The target was a putative pterin-4-alpha-carbinolamine dehydratase.

Target sequence: MTEKLSDTARKTMLEPLFATGWEMVEGRDALKKSFNFKHFNAAFGWMTRVAMFAEKWDHHPEWFNVYNRVDVVLTTHDVGGLSTLDAKLARKMDGLAGLTGNS

Starting nanobody, numbered sequentially along the chain: QLQLVESGGGLVQPGGSLRLSCAASGFTFIVSHSAWVRQPHGKGLEYIAQIDEITGKAYYSDSVKGRFTISRDNAKNTLYLQMNSLKPEDTAMYYCAKSGFTLSGYKTYKGQGTQVTVSS

Computed backbone of the complex, before any changes:
């Protein structure tokens, strides 16, 4: 069963994400980050790779793409806030961005 | 011009009720999340009620669950907070907030706030 992160889990799971550029959304229990790639093909390719893990884990981001930028928001709609699934997908997004040459 | 204007605050006795309104105008992007957030004097923001605009589900903090109801009237672009069984600890500045993707990123907009004071 998916649950909101406890206060302890928030410290252990979110602090590393803040170090890699994730932020809390103001007024919403959600994470956000903008990824910038060299060009559209790199951005869309990264999105396609993320999508495979999102489908595998049945946990999908809110996101918006314009040219080389992808703006991402992660939250768990079923619980109205952040869960371990959000942290897991956030780490995967960071890892996949490193494979595509993201700066 | 994008604006959020809260109204309906005031002074009320414990046990009383108030209905807050938030009129939204000038939004040219699709809002994905709407919320009421309160700030007691000298304290941090408390997230008390929200609507996930994608699913339509409402969520409440434990401090207000059962007493407050968030709702909306999309025809009027207005968000509501019905507050019942008010307590002195509900005294705070109340803000509505709306979030969504814009061309410059995912943004949260917050109004000027409306003061709610619960005291005998």
């Amino acid at each position: 069963m998916t649950e909101k992160l406890s206060d302890t889990a928030r410290k252990t799971m979110l602090e590393p994400l803040f170090a890699t550029g994730w932020e809390m959304v103001e007024g919403r229990d959600a994470l956000k980050k903008s990824f910038n790639f060299k060009h559209f093909n790199a951005a869309f390719g990264w999105m396609t790779r993320v999508a495979m893990f999102a489908e595998k884990w049945d946990h999908h981001p809110e996101w918006f793409n314009v040219y080389n930028r992808v703006d991402v928001v992660l939250t768990t709609h079923d619980v109205g806030g952040l869960s371990t699934l959000d942290a897991k997908l956030a780490r995967k997004m960071d890892g996949l961005a490193g494979l595509t040459g993201n700066s | 011009q994008l604006q959020l204007v809260e109204s309906g605050g005031g002074l009320v006795q414990p046990g009383g009720s108030l209905r807050l309104s938030c009129a939204a105008s000038g939004f040219t992007f699709i809002v994905s999340h709407s919320a009421w957030v309160r700030q007691p004097h000298g304290k941090g923001l408390e997230y008390i009620a929200q609507i996930d605009e994608i699913t339509g589900k409402a969520y409440y903090s434990d401090s207000v669950k059962g007493r407050f109801t968030i709702s909306r009237d999309n025809a009027k672009n207005t968000l509501y907070l019905q507050m019942n069984s008010l307590k002195p600890e509900d005294t705070a500045m109340y803000y509505c907030a709306k979030s969504g993707f814009t061309l410059s990123g995912y943004k949260t907009y917050k109004g000027q706030g409306t003061q709610v004071t619960v005291s005998s």

All structures and binding outcomes here were computed, not measured.

The first mutant combined Q50H, D52T and Y106W. In the starting nanobody, Gln50 hydrogen-bonded to the target's Gly80 backbone and Asp52 to its His77, while Tyr106 lay against target Val25 and Val73 and hydrogen-bonded to Arg28. Predicted affinity decreased sharply. No reliable pose emerged, so the loss could not be traced to any one substitution, and the starting design remained the baseline.

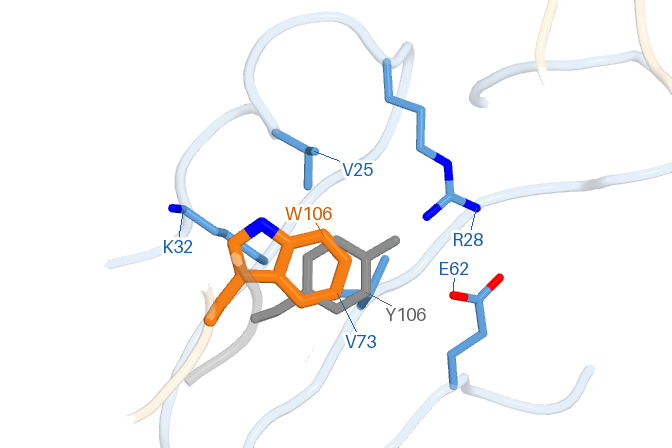
Y106W near target Val25, Arg28 and Val73, with the old side chain gray, the new one orange and target residues blue. Here and below, any dashes link polar atoms that lie close in one sampled model; the description keeps to bonds found in a majority of the models.

F101W and Y106L changed two aromatic residues: Phe101, which covered the target's strand residues Glu62, Trp63, Phe64, Asp71 and Val73, and Tyr106, which shared the Val73 contact. This was a far poorer predicted binder. The model could not place it with confidence, although leucine would necessarily lack tyrosine's ring and hydrogen-bonding hydroxyl.

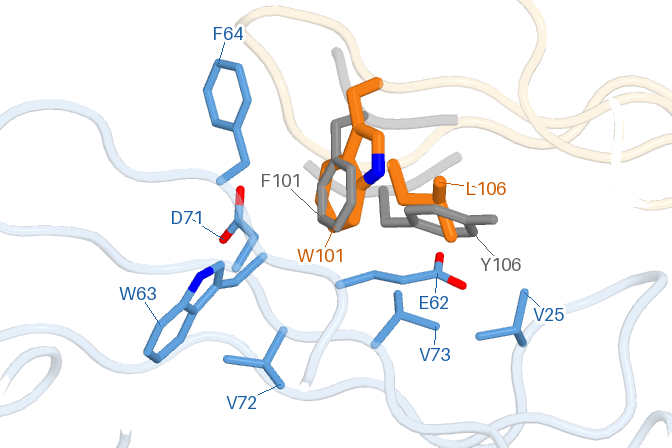
F101W and Y106L with target Val25, Glu62, Trp63, Phe64, Asp71 and Val73.

Next, Y59R replaced a tyrosine resting on the target loop at Asp78 and Gly80, and Y106A trimmed the one beside target Val25, Arg28 and Val73. By the model, the mutant was much less likely to bind. Its pose was uncertain; removing rings from separate patches may have cost too much packing.

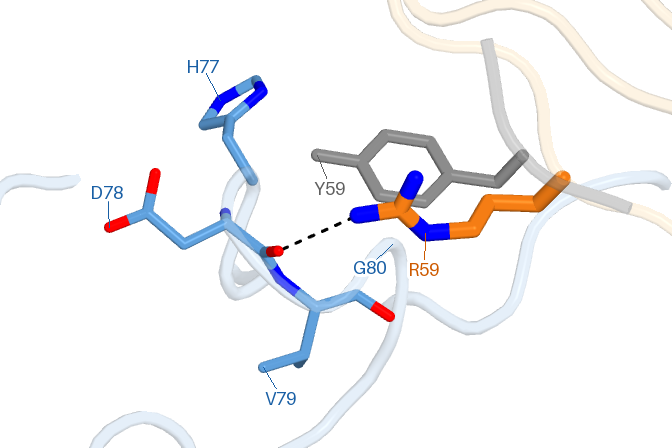
Y59R beside the target loop from His77 to Gly80.

H33Y, F101W and L103I came together. His33 had touched target Arg28, Phe101 had covered the target's strands, and Leu103 had made a backbone hydrogen bond to target Arg69. The modelled interface deteriorated. Tyr33 and Trp101 kept their predecessors' partners, but Ile103 held no steady contact. Isoleucine branches close to the backbone and may have disturbed that bond, though the larger rings could also have contributed.

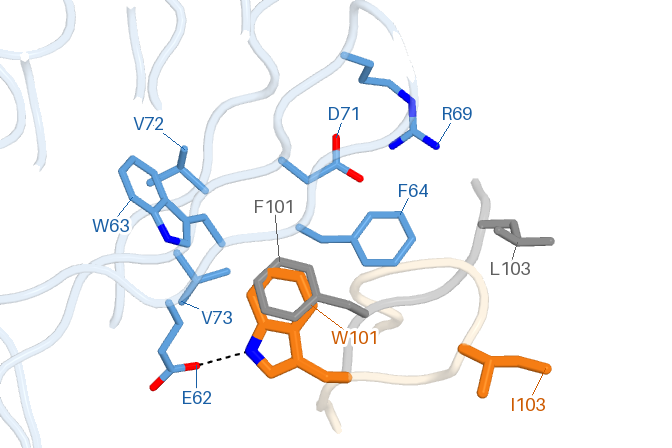
F101W and L103I with target Trp63, Phe64, Arg69 and Val73.

Another mutant carried I30L, Q50H and T108S. Ile30 had no stable target partner, while Gln50 and Thr108 hydrogen-bonded to the target backbone at Gly80 and Glu26, respectively. Predicted affinity increased, and all three substitutions entered the baseline. Leu30 likewise lacked a partner, Ser108 kept the Glu26 contacts, and His50 packed against Gly80 without the hydrogen bond; binder Tyr47 lost contact with target Gly27. A flat ring may suit the exposed backbone of a glycine, but Q50H was not tested alone.

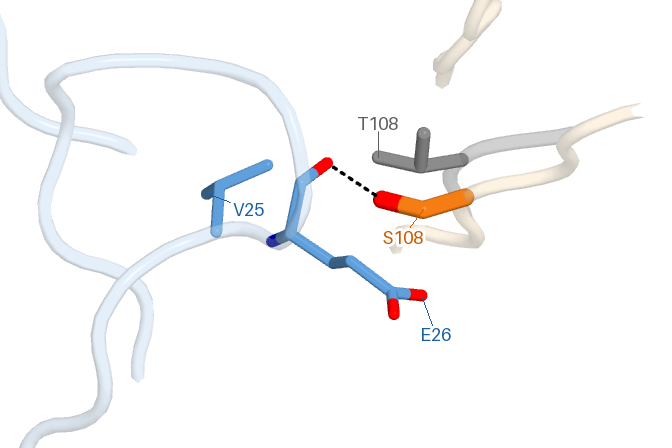
T108S beside target Val25 and Glu26.

I54Y and L103P altered Ile54, which only grazed target His77, and Leu103, which in this baseline touched target Phe64 as well as bonding to Arg69. Predicted affinity was essentially unchanged, and neither substitution was kept. Tyr54 settled against His77, while Pro103 retained the backbone bond but lost Phe64. A gain and a loss in packing may have cancelled.

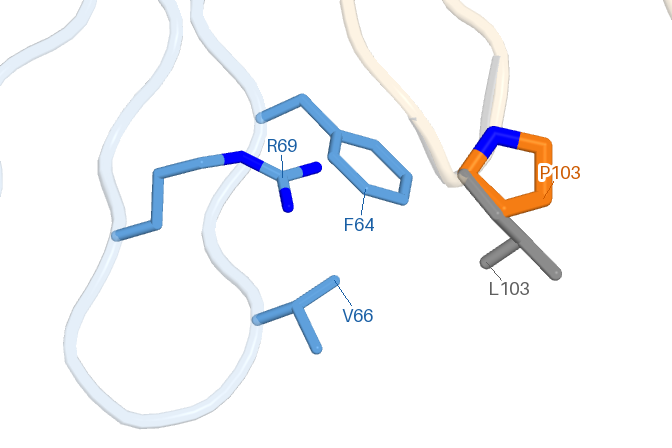
L103P with target Phe64, Val66 and Arg69.

Y59N was paired with Y106T. Tyr59 now hydrogen-bonded to the target backbone at His77 and Asp78 and lay over Val79 and Gly80; Tyr106 still met target Val25, Arg28 and Val73. The predicted effect was strongly negative. Asn59 kept only the His77 bond, and Thr106 touched only target Lys32. Binder His50 and Asp52 also lost their loop contacts, although Leu30 reached target Phe64. The smaller side chains probably could not hold the nanobody in its former position.

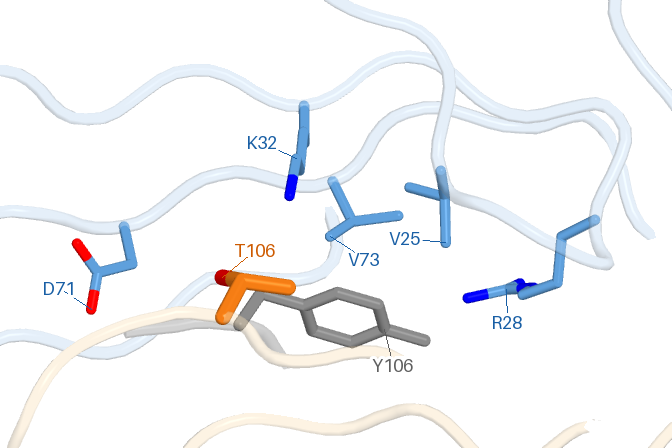
Y106T among target Val25, Arg28, Lys32 and Val73.

L30S alone changed a residue with no consistent target contact. The predicted effect was neutral, and Leu30 stayed. Serine found no partner either, suggesting that the interface depended little on this side chain.

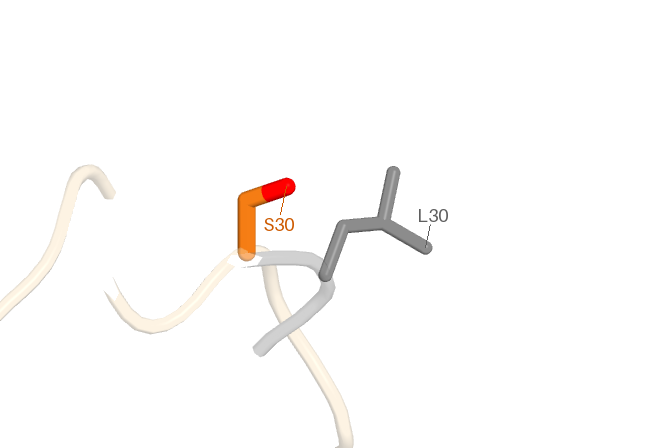
L30S, with no target residue near enough to be drawn.

L103D and G105E introduced acidic side chains where Leu103 met target Phe64 and Arg69, and where Gly105 brushed target Arg69 and Asp71. The mutant was a much poorer predicted binder. With no dependable pose, the cause stayed open: lost hydrophobic packing, repulsion from Asp71 and loss of glycine's flexibility were all plausible.

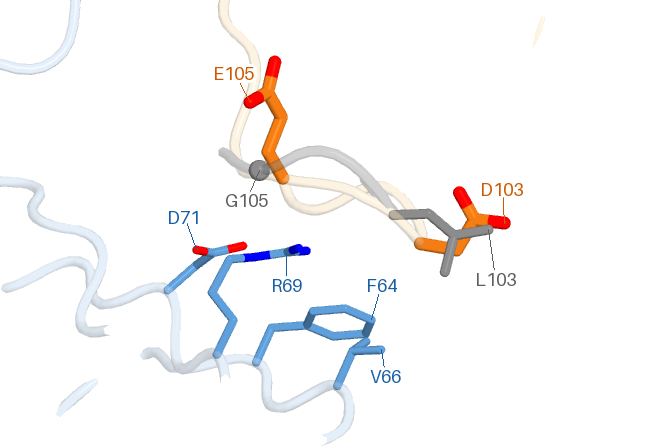
L103D and G105E near target Phe64, Arg69 and Asp71.

H33Y and H50Q replaced the histidines lying against target Arg28 and Gly80, respectively. Predicted affinity decreased. Tyr33 kept Arg28 and hydrogen-bonded to target His77, while binder Asp52 and Tyr59 lost their bonds to that residue. Gln50 made only glancing contacts, and binder Tyr47 gained packing on target Gly27, Arg28 and Asp29. The new interactions seemed a poor trade for the old hold on the His77 loop.

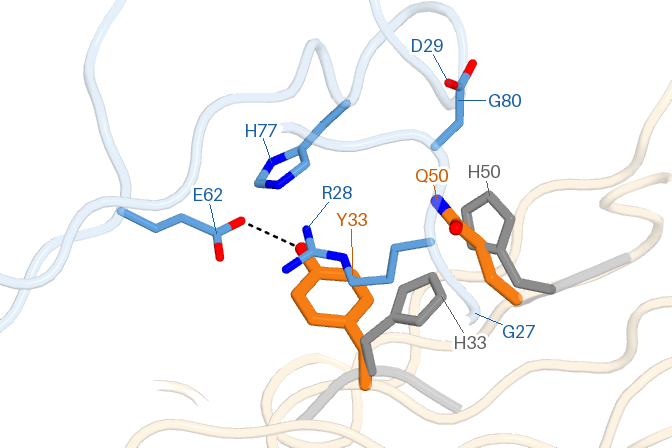
H33Y and H50Q with target Arg28, Asp29, His77 and Gly80.

S108T restored threonine where Ser108 touched target Glu26 and hydrogen-bonded to its backbone. The modelled interface improved, and this mutant became the baseline. The contacts were the same and so did not explain the gain; threonine's extra methyl group may have steadied the bonding geometry.

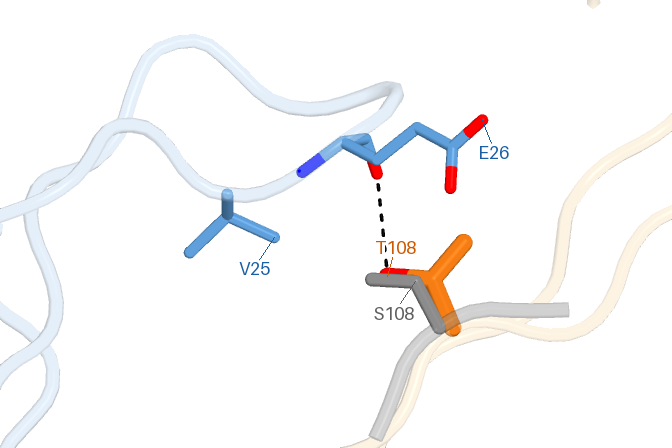
S108T next to target Val25 and Glu26.

K57N and Y59R changed Lys57, which had no regular target partner, and Tyr59, which spanned the target loop from His77 to Gly80. Binding became far less likely, by the model. No trustworthy pose was found. As in the earlier Y59R and Y59N mutants, loss of the ring was a likely cause, though each included a second substitution.

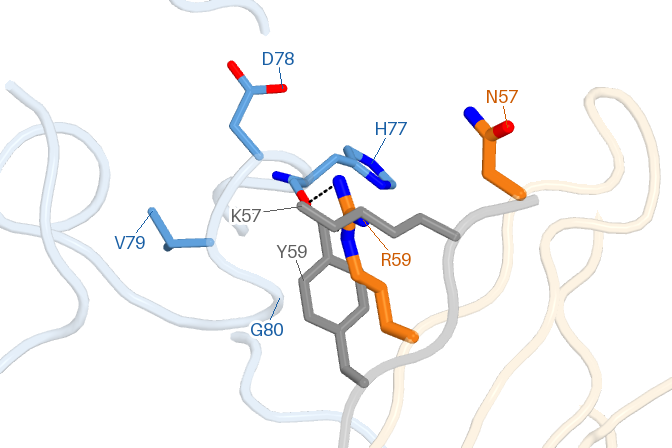
Y59R and K57N with target His77, Asp78, Val79 and Gly80.

L30S, L103R and T108S followed. Leu30 lacked a steady contact, Leu103 met target Phe64 and Arg69, and Thr108 held target Glu26. The predicted effect was negative. Ser30 and Ser108 left their contacts unchanged, while Arg103 kept the backbone bond but lost Phe64. Serine had already ranked below threonine at position 108, so arginine's share of the loss was unclear.

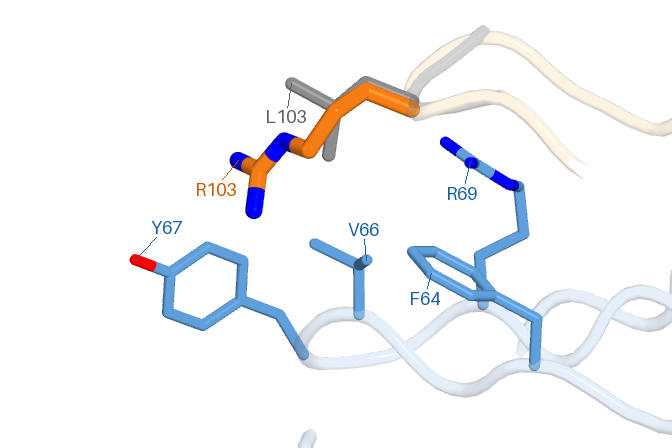
L103R near target Phe64, Val66, Tyr67 and Arg69.

Y59F removed the hydroxyl from the tyrosine bonded to the target backbone at His77 and Asp78, and S104R enlarged a residue that skimmed target Arg69. The result was a better predicted binder, and both substitutions joined the baseline. Phe59 packed against target Asp78, Val79 and Gly80 without hydrogen bonds, while Arg104 still only skimmed Arg69. This suggested that the ring mattered more than the hydroxyl, although the gain could not be assigned to either substitution.

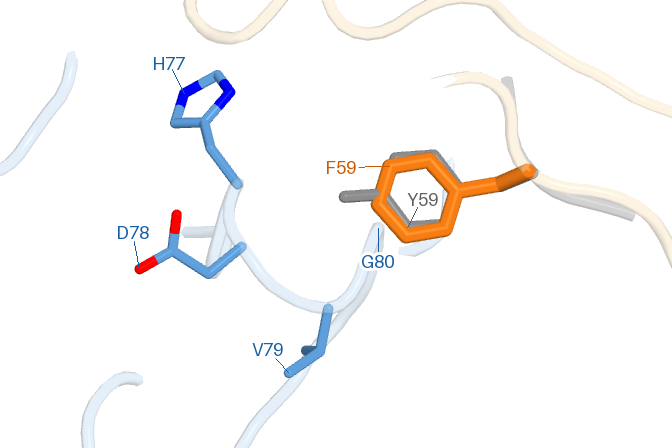
Y59F against target His77, Asp78, Val79 and Gly80.

H33Y and H50Q were tried again on this baseline, where His33 both packed against and hydrogen-bonded to target Arg28, and His50 rested on target Gly80. The modelled interface deteriorated severely. Tyr33 still touched Arg28 but bonded to target His77 instead, Gln50 made only marginal contacts, and binder Ile54 came away from His77. Losing the Arg28 bond may explain why the pair cost more here.

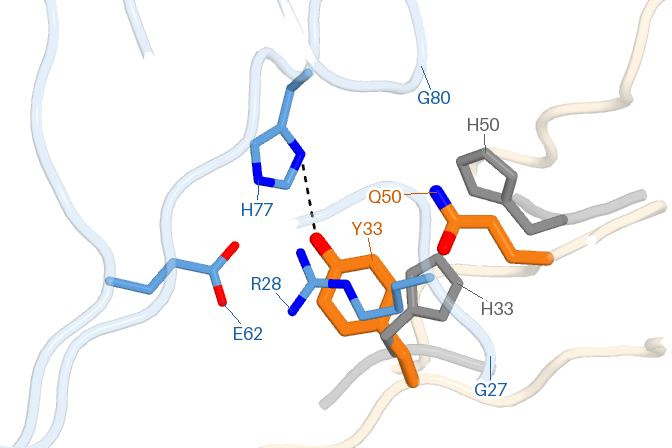
H33Y and H50Q among target Gly27, Arg28, His77 and Gly80.

L30Y, S99Q and T102V changed lightly engaged positions. Leu30 had no lasting contact, Ser99 grazed target Val25 and Glu26, and Thr102 grazed target Phe64, Arg69 and Asp71. Predicted affinity decreased steeply. Tyr30 and Val102 scarcely reached the target, but Gln99 hydrogen-bonded to the Glu26 backbone while binder Thr108 lost its hold there. Glutamine may have displaced the threonine, and new bonds from binder Ser32 to target Arg28 and Glu62 evidently did not compensate.

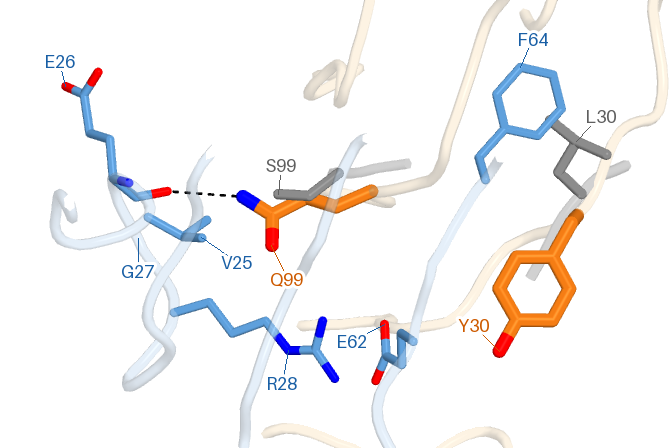
S99Q and L30Y with target Val25, Glu26, Arg28 and Glu62.

The best design overall carried I30L, Q50H, Y59F and S104R. It was a far better predicted binder than the start, with a confidently modelled interface.

Final sequence: QLQLVESGGGLVQPGGSLRLSCAASGFTFLVSHSAWVRQPHGKGLEYIAHIDEITGKAFYSDSVKGRFTISRDNAKNTLYLQMNSLKPEDTAMYYCAKSGFTLRGYKTYKGQGTQVTVSS

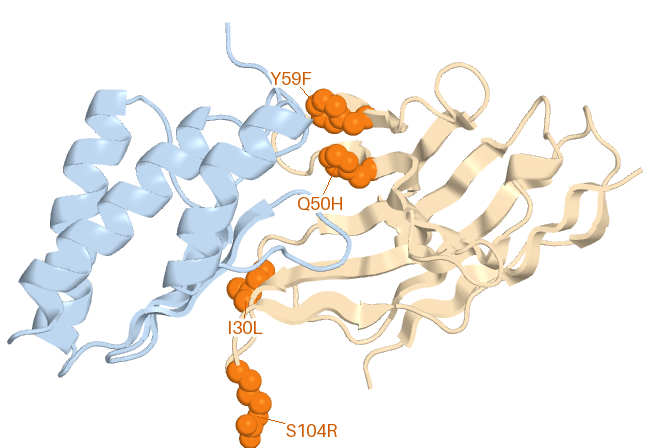
The final complex, with the target pale blue, the binder pale orange and side chains that differ from the start as orange spheres.

Against this target, the predictions favored aromatic binder residues on three patches: Phe101 on the strands around target Trp63, Tyr106 by target Val25, Arg28 and Val73, and Phe59 on the target loop from Asp78 to Gly80. They also favored His33 and His50 as a pair, against target Arg28 and Gly80, and threonine over serine at position 108, against target Glu26. In the best model, binder Asp52 and Ile54 engaged target His77, Leu103 met target Phe64 and Arg69, and Lys110 formed a salt bridge with target Glu26. Binder position 30 accepted leucine or serine.

The predictions disfavored mutants that removed the ring at binder position 59, replaced Tyr106, enlarged Phe101, put acids at 103 and 105, or lengthened Ser99 near Thr108's target partner. Each of those substitutions came with others, so these cautions are inferences from combinations.